# Interface mutations in a minibinder designed against mimivirus R584

The target was the N-acetyltransferase domain of the uncharacterized N-acetyltransferase R584 from Acanthamoeba polyphaga mimivirus.

Target sequence: IVFETLDQNDSENVLSLDKLYLDSDQTIDRVRQNLSTNKGYIIGIKSDNKLEGYCWYKEISNNEVKIFWFCANKGYGTALYTFMEKYFKLNNYSRIVIDVSMEGSYAVRRINFWNHQGFKTYQVKTDNHKIHMEKDI

Starting binder sequence: MTIDELIVRAQQATTEDEQVSSGVALLLAVRDRGASRRMAIKVSIAIVLVIGDNDAAMDELKRRYRRAIGLPDDSSDLNFVNGLLQ

In silico complex, binder last:
């Protein structure tokens, strides 16, 4: 198991994961743009040189971080999240926030995953079809 | 020794004291040499992997680092990914 920042060389593998888990159409050009724009903010979990999941985050204050996207193949989600939480703790973040889409076939599974990690729902954002969840760490 | 070489050395640590000491050395190297944000992230990842599940070691590492740079034990001002905030 290896954790590392992702770059342009990971574009095809990110696209493959996005096609499995993202409810909207994804293109290689959008993936490349996102990896370029968010350099250092996308951490992947790899096993035997295969990208098994990734987390796209950004600091939103001195003590808060937001996860913009999180996906993982079966068996890697908790491992990736557990790593990311320790990584955030090392860097003195005390709160993680996420806006979870209520749209698509994976909405219930996404909400259940974050509940299992200890996140709590604080607001339903009906205008954006999102649920705001937070965890204090 | 380069920061990359310090990372390799940290990965070889087998005792808690070695893991904490090597983690502190990495944080100090990033700070003292003015390493890039990219390198600070790389060091952060390495430290998390070396420390693993040992929360006590993580706390001790942060305590020793804060003391080494003159910050209070509970300072929230330290953000290592942005490691140049000191």

All structures and binding outcomes reported here were computed, and none was measured.

## Helices 3 and 4

Following S44T, the complex showed essentially unchanged predicted binding, and the starting sequence remained the working design. Ser44, in binder helix 3, lay against target Tyr87. Threonine kept that contact and reached target Leu90, while binder Met58 picked up target Lys89, but the added packing brought no evident benefit.

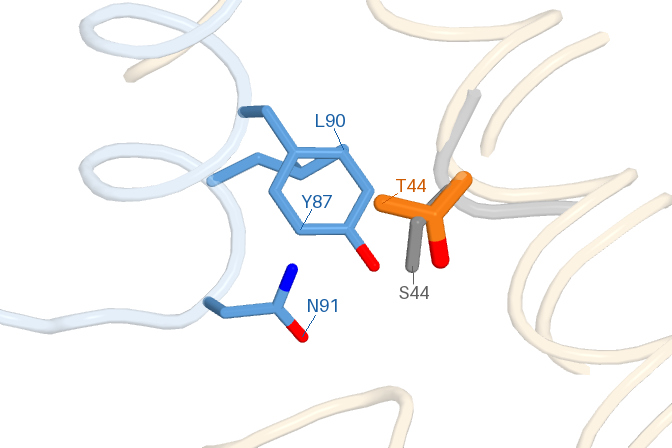
S44T beside target Tyr87, Leu90 and Asn91, with the old side chain in gray, the new one in orange and target residues in blue. Only one of the repeated predictions is pictured each time, with dashes for its possible hydrogen bonds; the text follows the consensus of the predictions, so the two can differ.

The K62A mutant was predicted to bind far worse and was discarded. Lys62, in binder helix 4, had hydrogen-bonded to the backbone of target Lys89 and rested on target Leu90. Alanine lacks both the amine and the reach for these interactions, a plausible cause, although the mutant could not be placed reliably on the target.

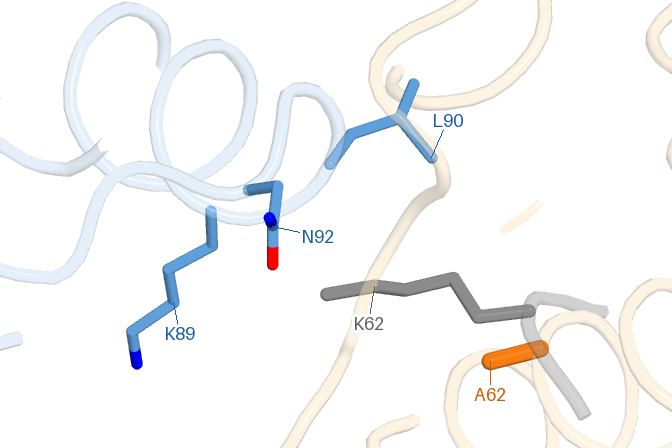
K62A with target Lys89, Leu90 and Asn92.

As for R37P, in helix 3, modelled binding was about that of the working design, which was retained. Binder Arg37 had packed against and hydrogen-bonded to target Tyr41 and formed a salt bridge with target Glu59. Proline made no persistent contact. New interactions may have compensated: binder Arg38 paired with target Asp7, and binder Leu85 met target Gly40 and Tyr41.

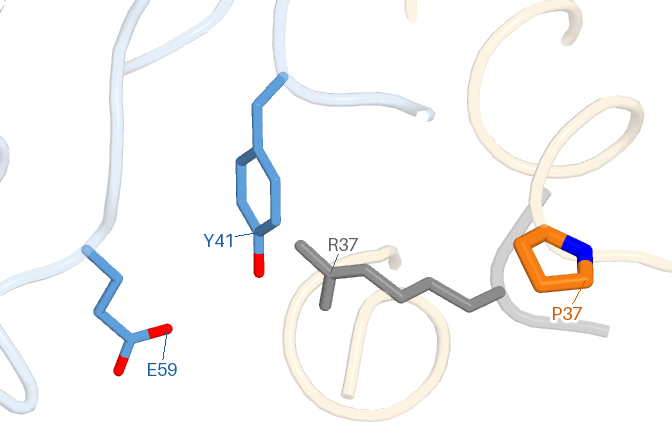
R37P with target Tyr41 and Glu59.

For R66Y, in helix 4, the prediction was little change in binding, and the mutation was not adopted. Tyrosine hydrogen-bonded to target Asn92 as binder Arg66 had, suggesting that this neutral amide did not need a charged partner.

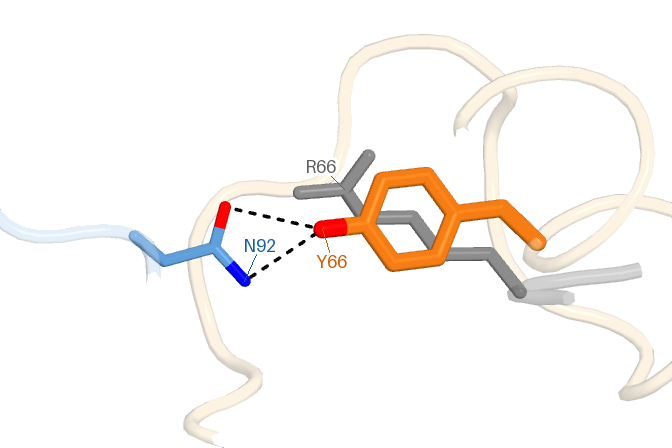
R66Y with target Asn92.

V48M was a large loss for predicted binding and was rejected. Val48, in binder helix 3, had nestled among Phe83, Lys86, Tyr87 and Leu90 on a target helix. Methionine is also hydrophobic, but its longer, flexible chain may have fitted poorly there. No dependable model of the complex emerged to confirm this.

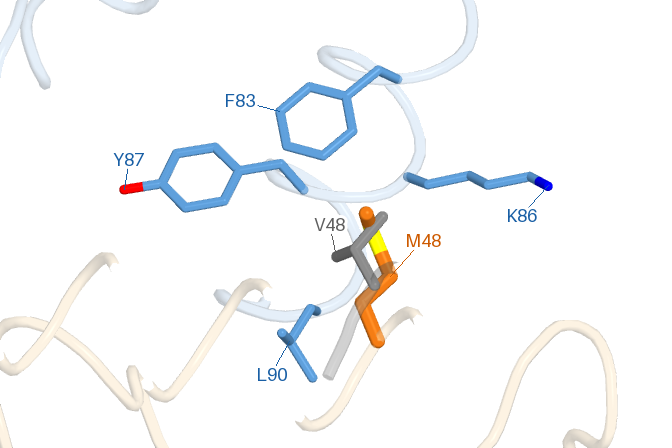
V48M with target Phe83, Lys86, Tyr87 and Leu90.

When R66P was applied, computed binding went down, so binder Arg66 stayed. A backbone hydrogen bond still linked this position to target Asn92, but the binder shifted. Its Met58 left target Leu90, and its Asn79 lost hydrogen bonds to target Asn91 and Tyr93, while new contacts formed with target Lys58, Phe68 and Asn91. Since tyrosine was tolerated, distortion of helix 4 by proline seemed a likelier cause than the lost charge.

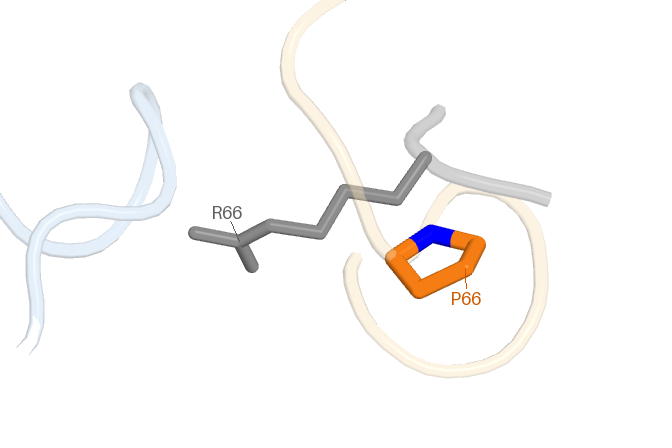
R66P, with the earlier binder superimposed on the mutant's pose.

Following M58R, the complex showed improved predicted binding, and this mutant became the working design. Met58, in binder helix 4, had touched target Leu90, whereas arginine lay along both Leu90 and the adjacent Lys89. Broader packing by its aliphatic stem may have outweighed the expected repulsion from that lysine.

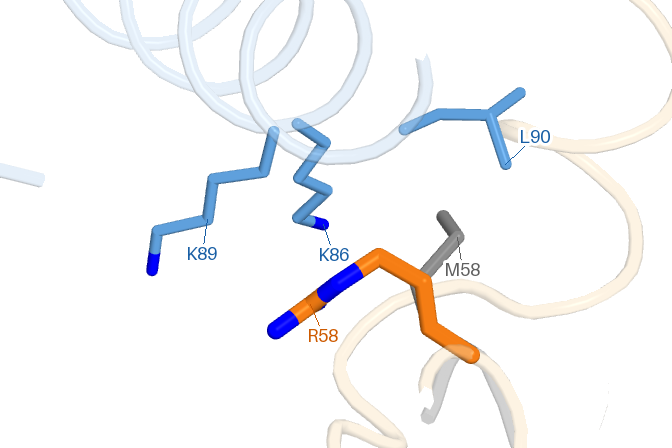
M58R with target Lys86, Lys89 and Leu90.

## The hydrophobic patch and flanking loops

The V48I mutant was predicted to bind worse than the working design and was set aside. Isoleucine touched the same target residues as valine, but binder Ile45 lost target Tyr87 and binder Leu49 lost target Phe83. The extra carbon may have propped helix 3 away from these aromatic rings.

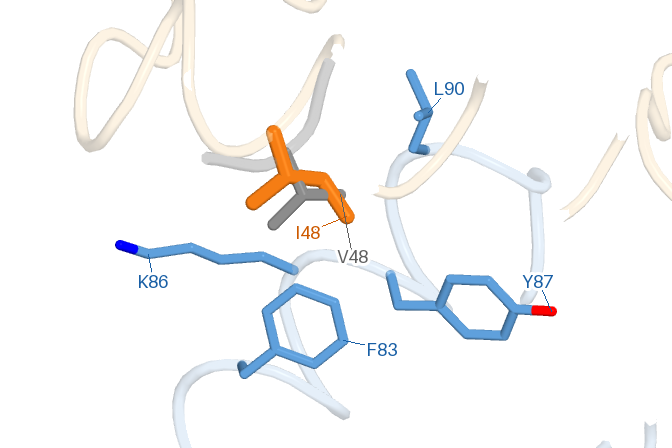
V48I with target Phe83, Lys86, Tyr87 and Leu90.

With V48W, the binder was modelled as binding far more loosely, and valine was kept. No trustworthy bound arrangement was found. The bulky indole probably exceeded the space that valine occupied on the target helix, consistent with the methionine and isoleucine results.

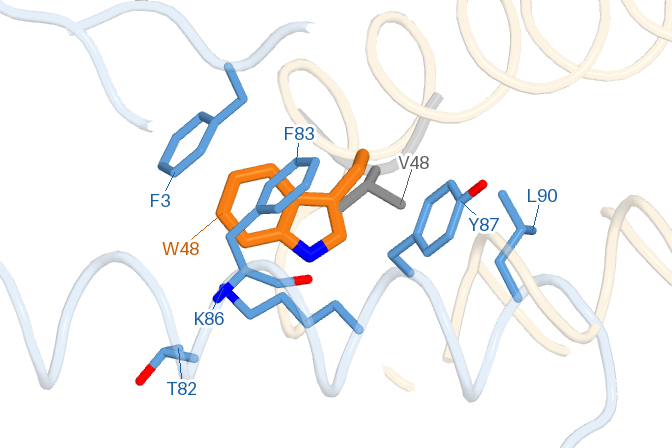
V48W overlaid on the working design's pose, with target Phe3, Thr82, Phe83, Lys86, Tyr87 and Leu90.

For D53T, the prediction was weakened binding, and the mutation was dropped. Binder Asp53, in the loop after helix 3, had formed a salt bridge with target Lys86. Uncharged threonine only grazed that lysine, suggesting that the charge pair had been useful.

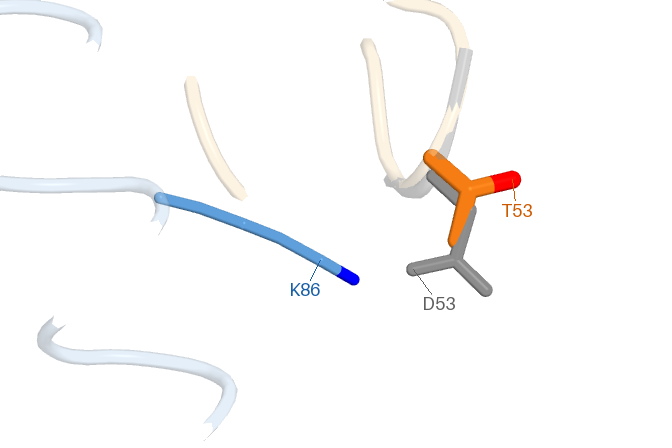
D53T with target Lys86.

L78V was roughly neutral for predicted binding and was not carried forward. Leu78, in the binder's C-terminal loop, had only brushed target Asn92 in the working design. With valine, a backbone hydrogen bond to that residue appeared and binder Asn79 settled against target Asn91. The full length of leucine therefore seemed unnecessary.

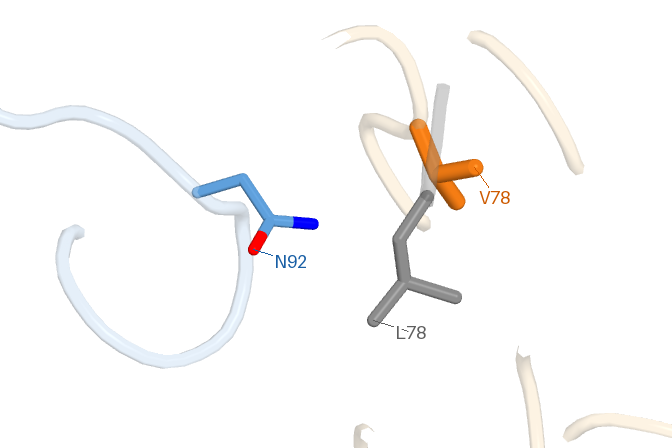
L78V with target Asn92.

When I45V was applied, computed binding fell sharply, and isoleucine was retained. Ile45, in binder helix 3, had contacted target Phe3, Glu4, Phe83 and Tyr87. Valine, one carbon smaller, lost only Glu4. Looser filling of the aromatic patch may have mattered, but the contact change alone did not explain so large an effect.

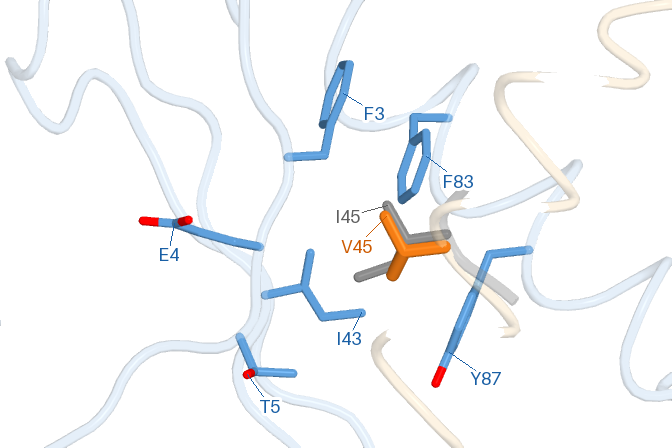
I45V with target Phe3, Glu4, Thr5, Ile43, Phe83 and Tyr87.

## Helix 2 and the surface around target Glu59

Following L26A, the complex showed greatly improved predicted binding, and the mutation joined M58R in the working design. Neither leucine nor alanine at this helix 2 position made lasting contact with the target. Elsewhere, binder Ile45 lost target Glu4, and binder Asn82 lost a hydrogen bond to target Tyr93. These changes did not account for the gain, which may have arisen from packing within the binder.

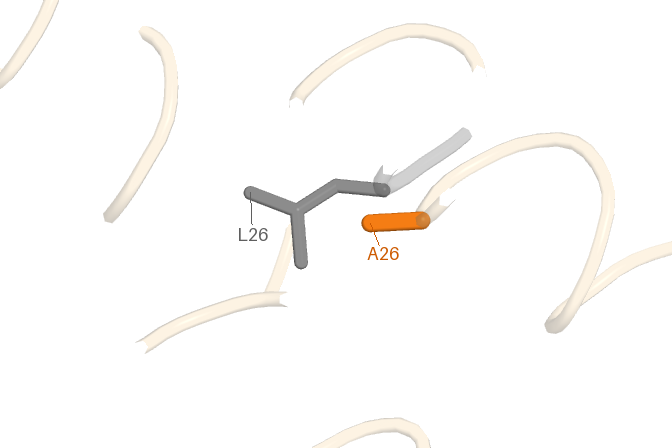
L26A, with no target residue near enough to be drawn.

The R37L mutant was predicted to bind far worse and was rejected. In this working design, binder Arg37 hydrogen-bonded to the backbone of target Lys39 and lay over target Gly40 and Tyr41. A leucine side chain cannot supply that bond, and the mutant's placement was uncertain. However, proline had been tolerated earlier, so losing arginine was an incomplete explanation, and the changed background may have contributed.

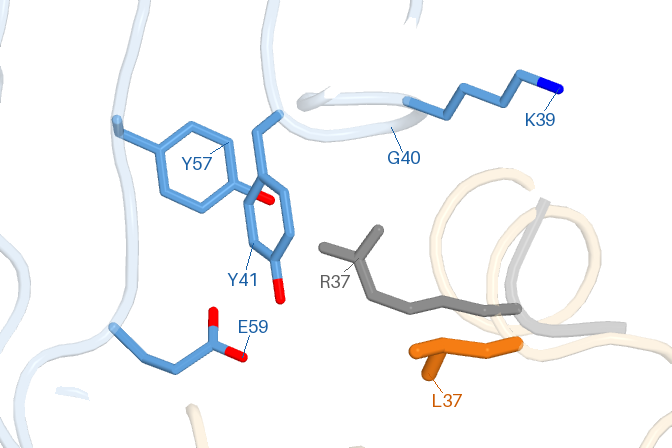
R37L overlaid on the working design's pose, with target Lys39, Gly40, Tyr41, Tyr57 and Glu59.

With L84R, the binder was modelled as binding more tightly, and the mutation was added to the working design. Leu84, in the binder's C-terminal loop, had met target Glu59 through packing and a backbone hydrogen bond. Arginine formed a salt bridge instead, probably a better match for the carboxylate. Binder Arg38 also paired with target Asp7, binder Ile45 regained target Glu4, and binder Lys62 bonded to the backbone of target Leu90, although binder Ser76 lost its bond to target Asn92.

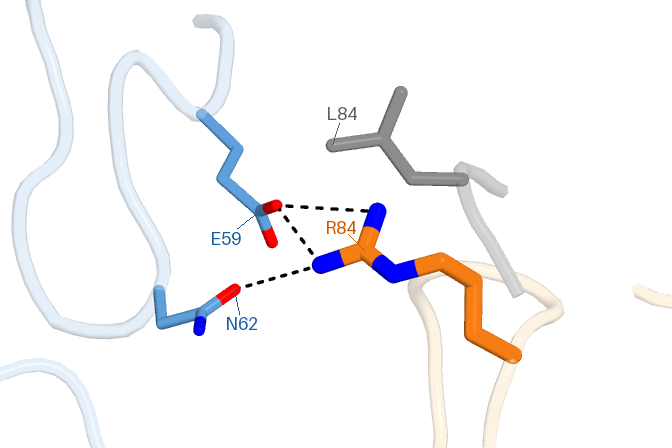
L84R with target Glu59 and Asn62, the earlier binder superimposed on the mutant's pose.

## Contacts near target Phe3 and Asn92

For L49E, the prediction was about the same binding, and the working design was left as it was. Leu49, in binder helix 3, had touched target Phe3 and Phe83, while glutamate kept only Phe3. Tolerance of a charge suggested a partly exposed position at the rim of the patch.

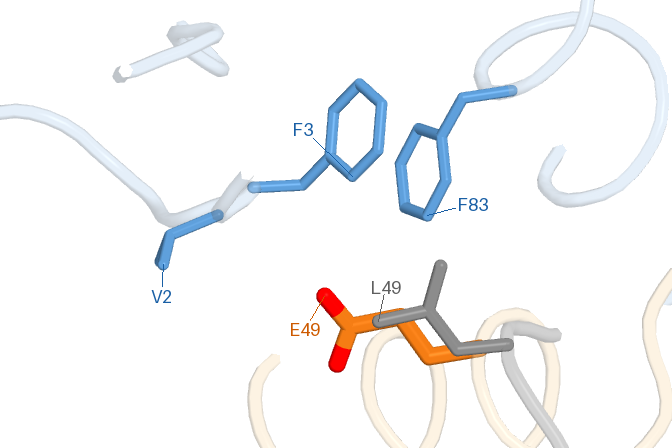
L49E with target Val2, Phe3 and Phe83.

L78D was a loss for predicted binding and was not kept. Binder Leu78 had only skimmed target Leu90, Asn91 and Asn92. Aspartate hydrogen-bonded to the last of these, but binder Arg37 lost target Lys39 and Gly40, and binder Lys62 lost its bond to target Leu90. Unlike nonpolar valine, the carboxylate may have gained a local bond at the expense of the wider fit.

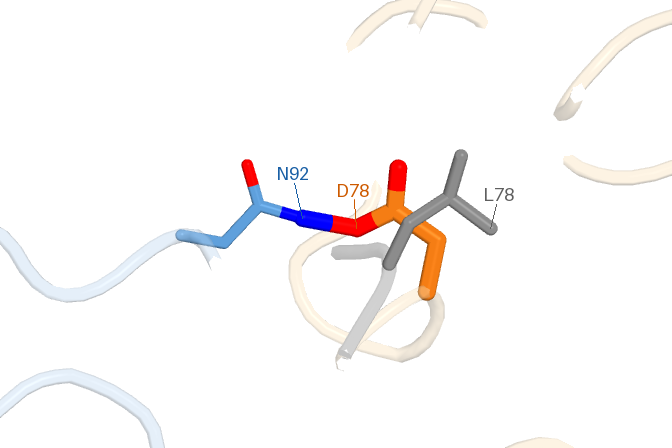
L78D with target Asn92.

## The complete interface

The best design carried L26A, M58R and L84R. Its interface was modelled with confidence, and it was predicted to bind far better than the starting binder.

Final binder sequence: MTIDELIVRAQQATTEDEQVSSGVAALLAVRDRGASRRMAIKVSIAIVLVIGDNDAARDELKRRYRRAIGLPDDSSDLNFVNGRLQ

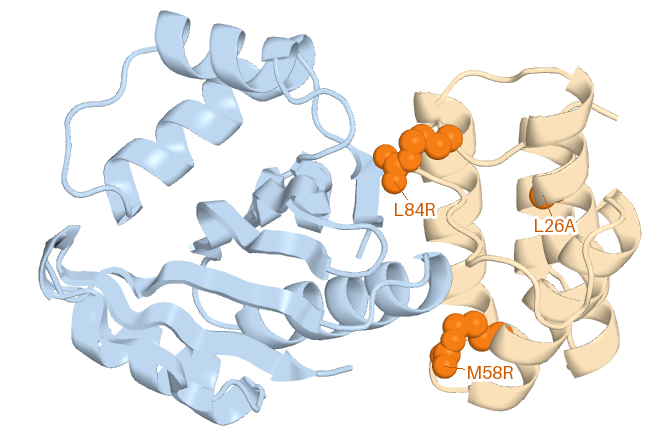
The final complex, with the target in pale blue, the binder in pale orange and side chains that differ from the start as orange spheres.

The predictions favored closely sized, branched hydrophobic side chains against the patch formed by target Phe3, Phe83, Tyr87 and Leu90: isoleucine at binder position 45 and valine at 48. Around this core, they favored binder Asp53 opposite target Lys86, binder Arg84 opposite target Glu59, and the long chains of binder Arg58 and Lys62 along target Lys89 and Leu90. Alanine was preferred to leucine at binder position 26, away from the interface, while positions 44 and 49 tolerated the substitutions tried.

On the binder, the predictions argued against enlarging Val48, shortening Ile45 or Lys62, neutralizing Asp53, or placing proline at 66, aspartate at 78 or leucine at 37. An added contact did not by itself signal better predicted binding, so each was best judged alongside changes across the rest of the interface.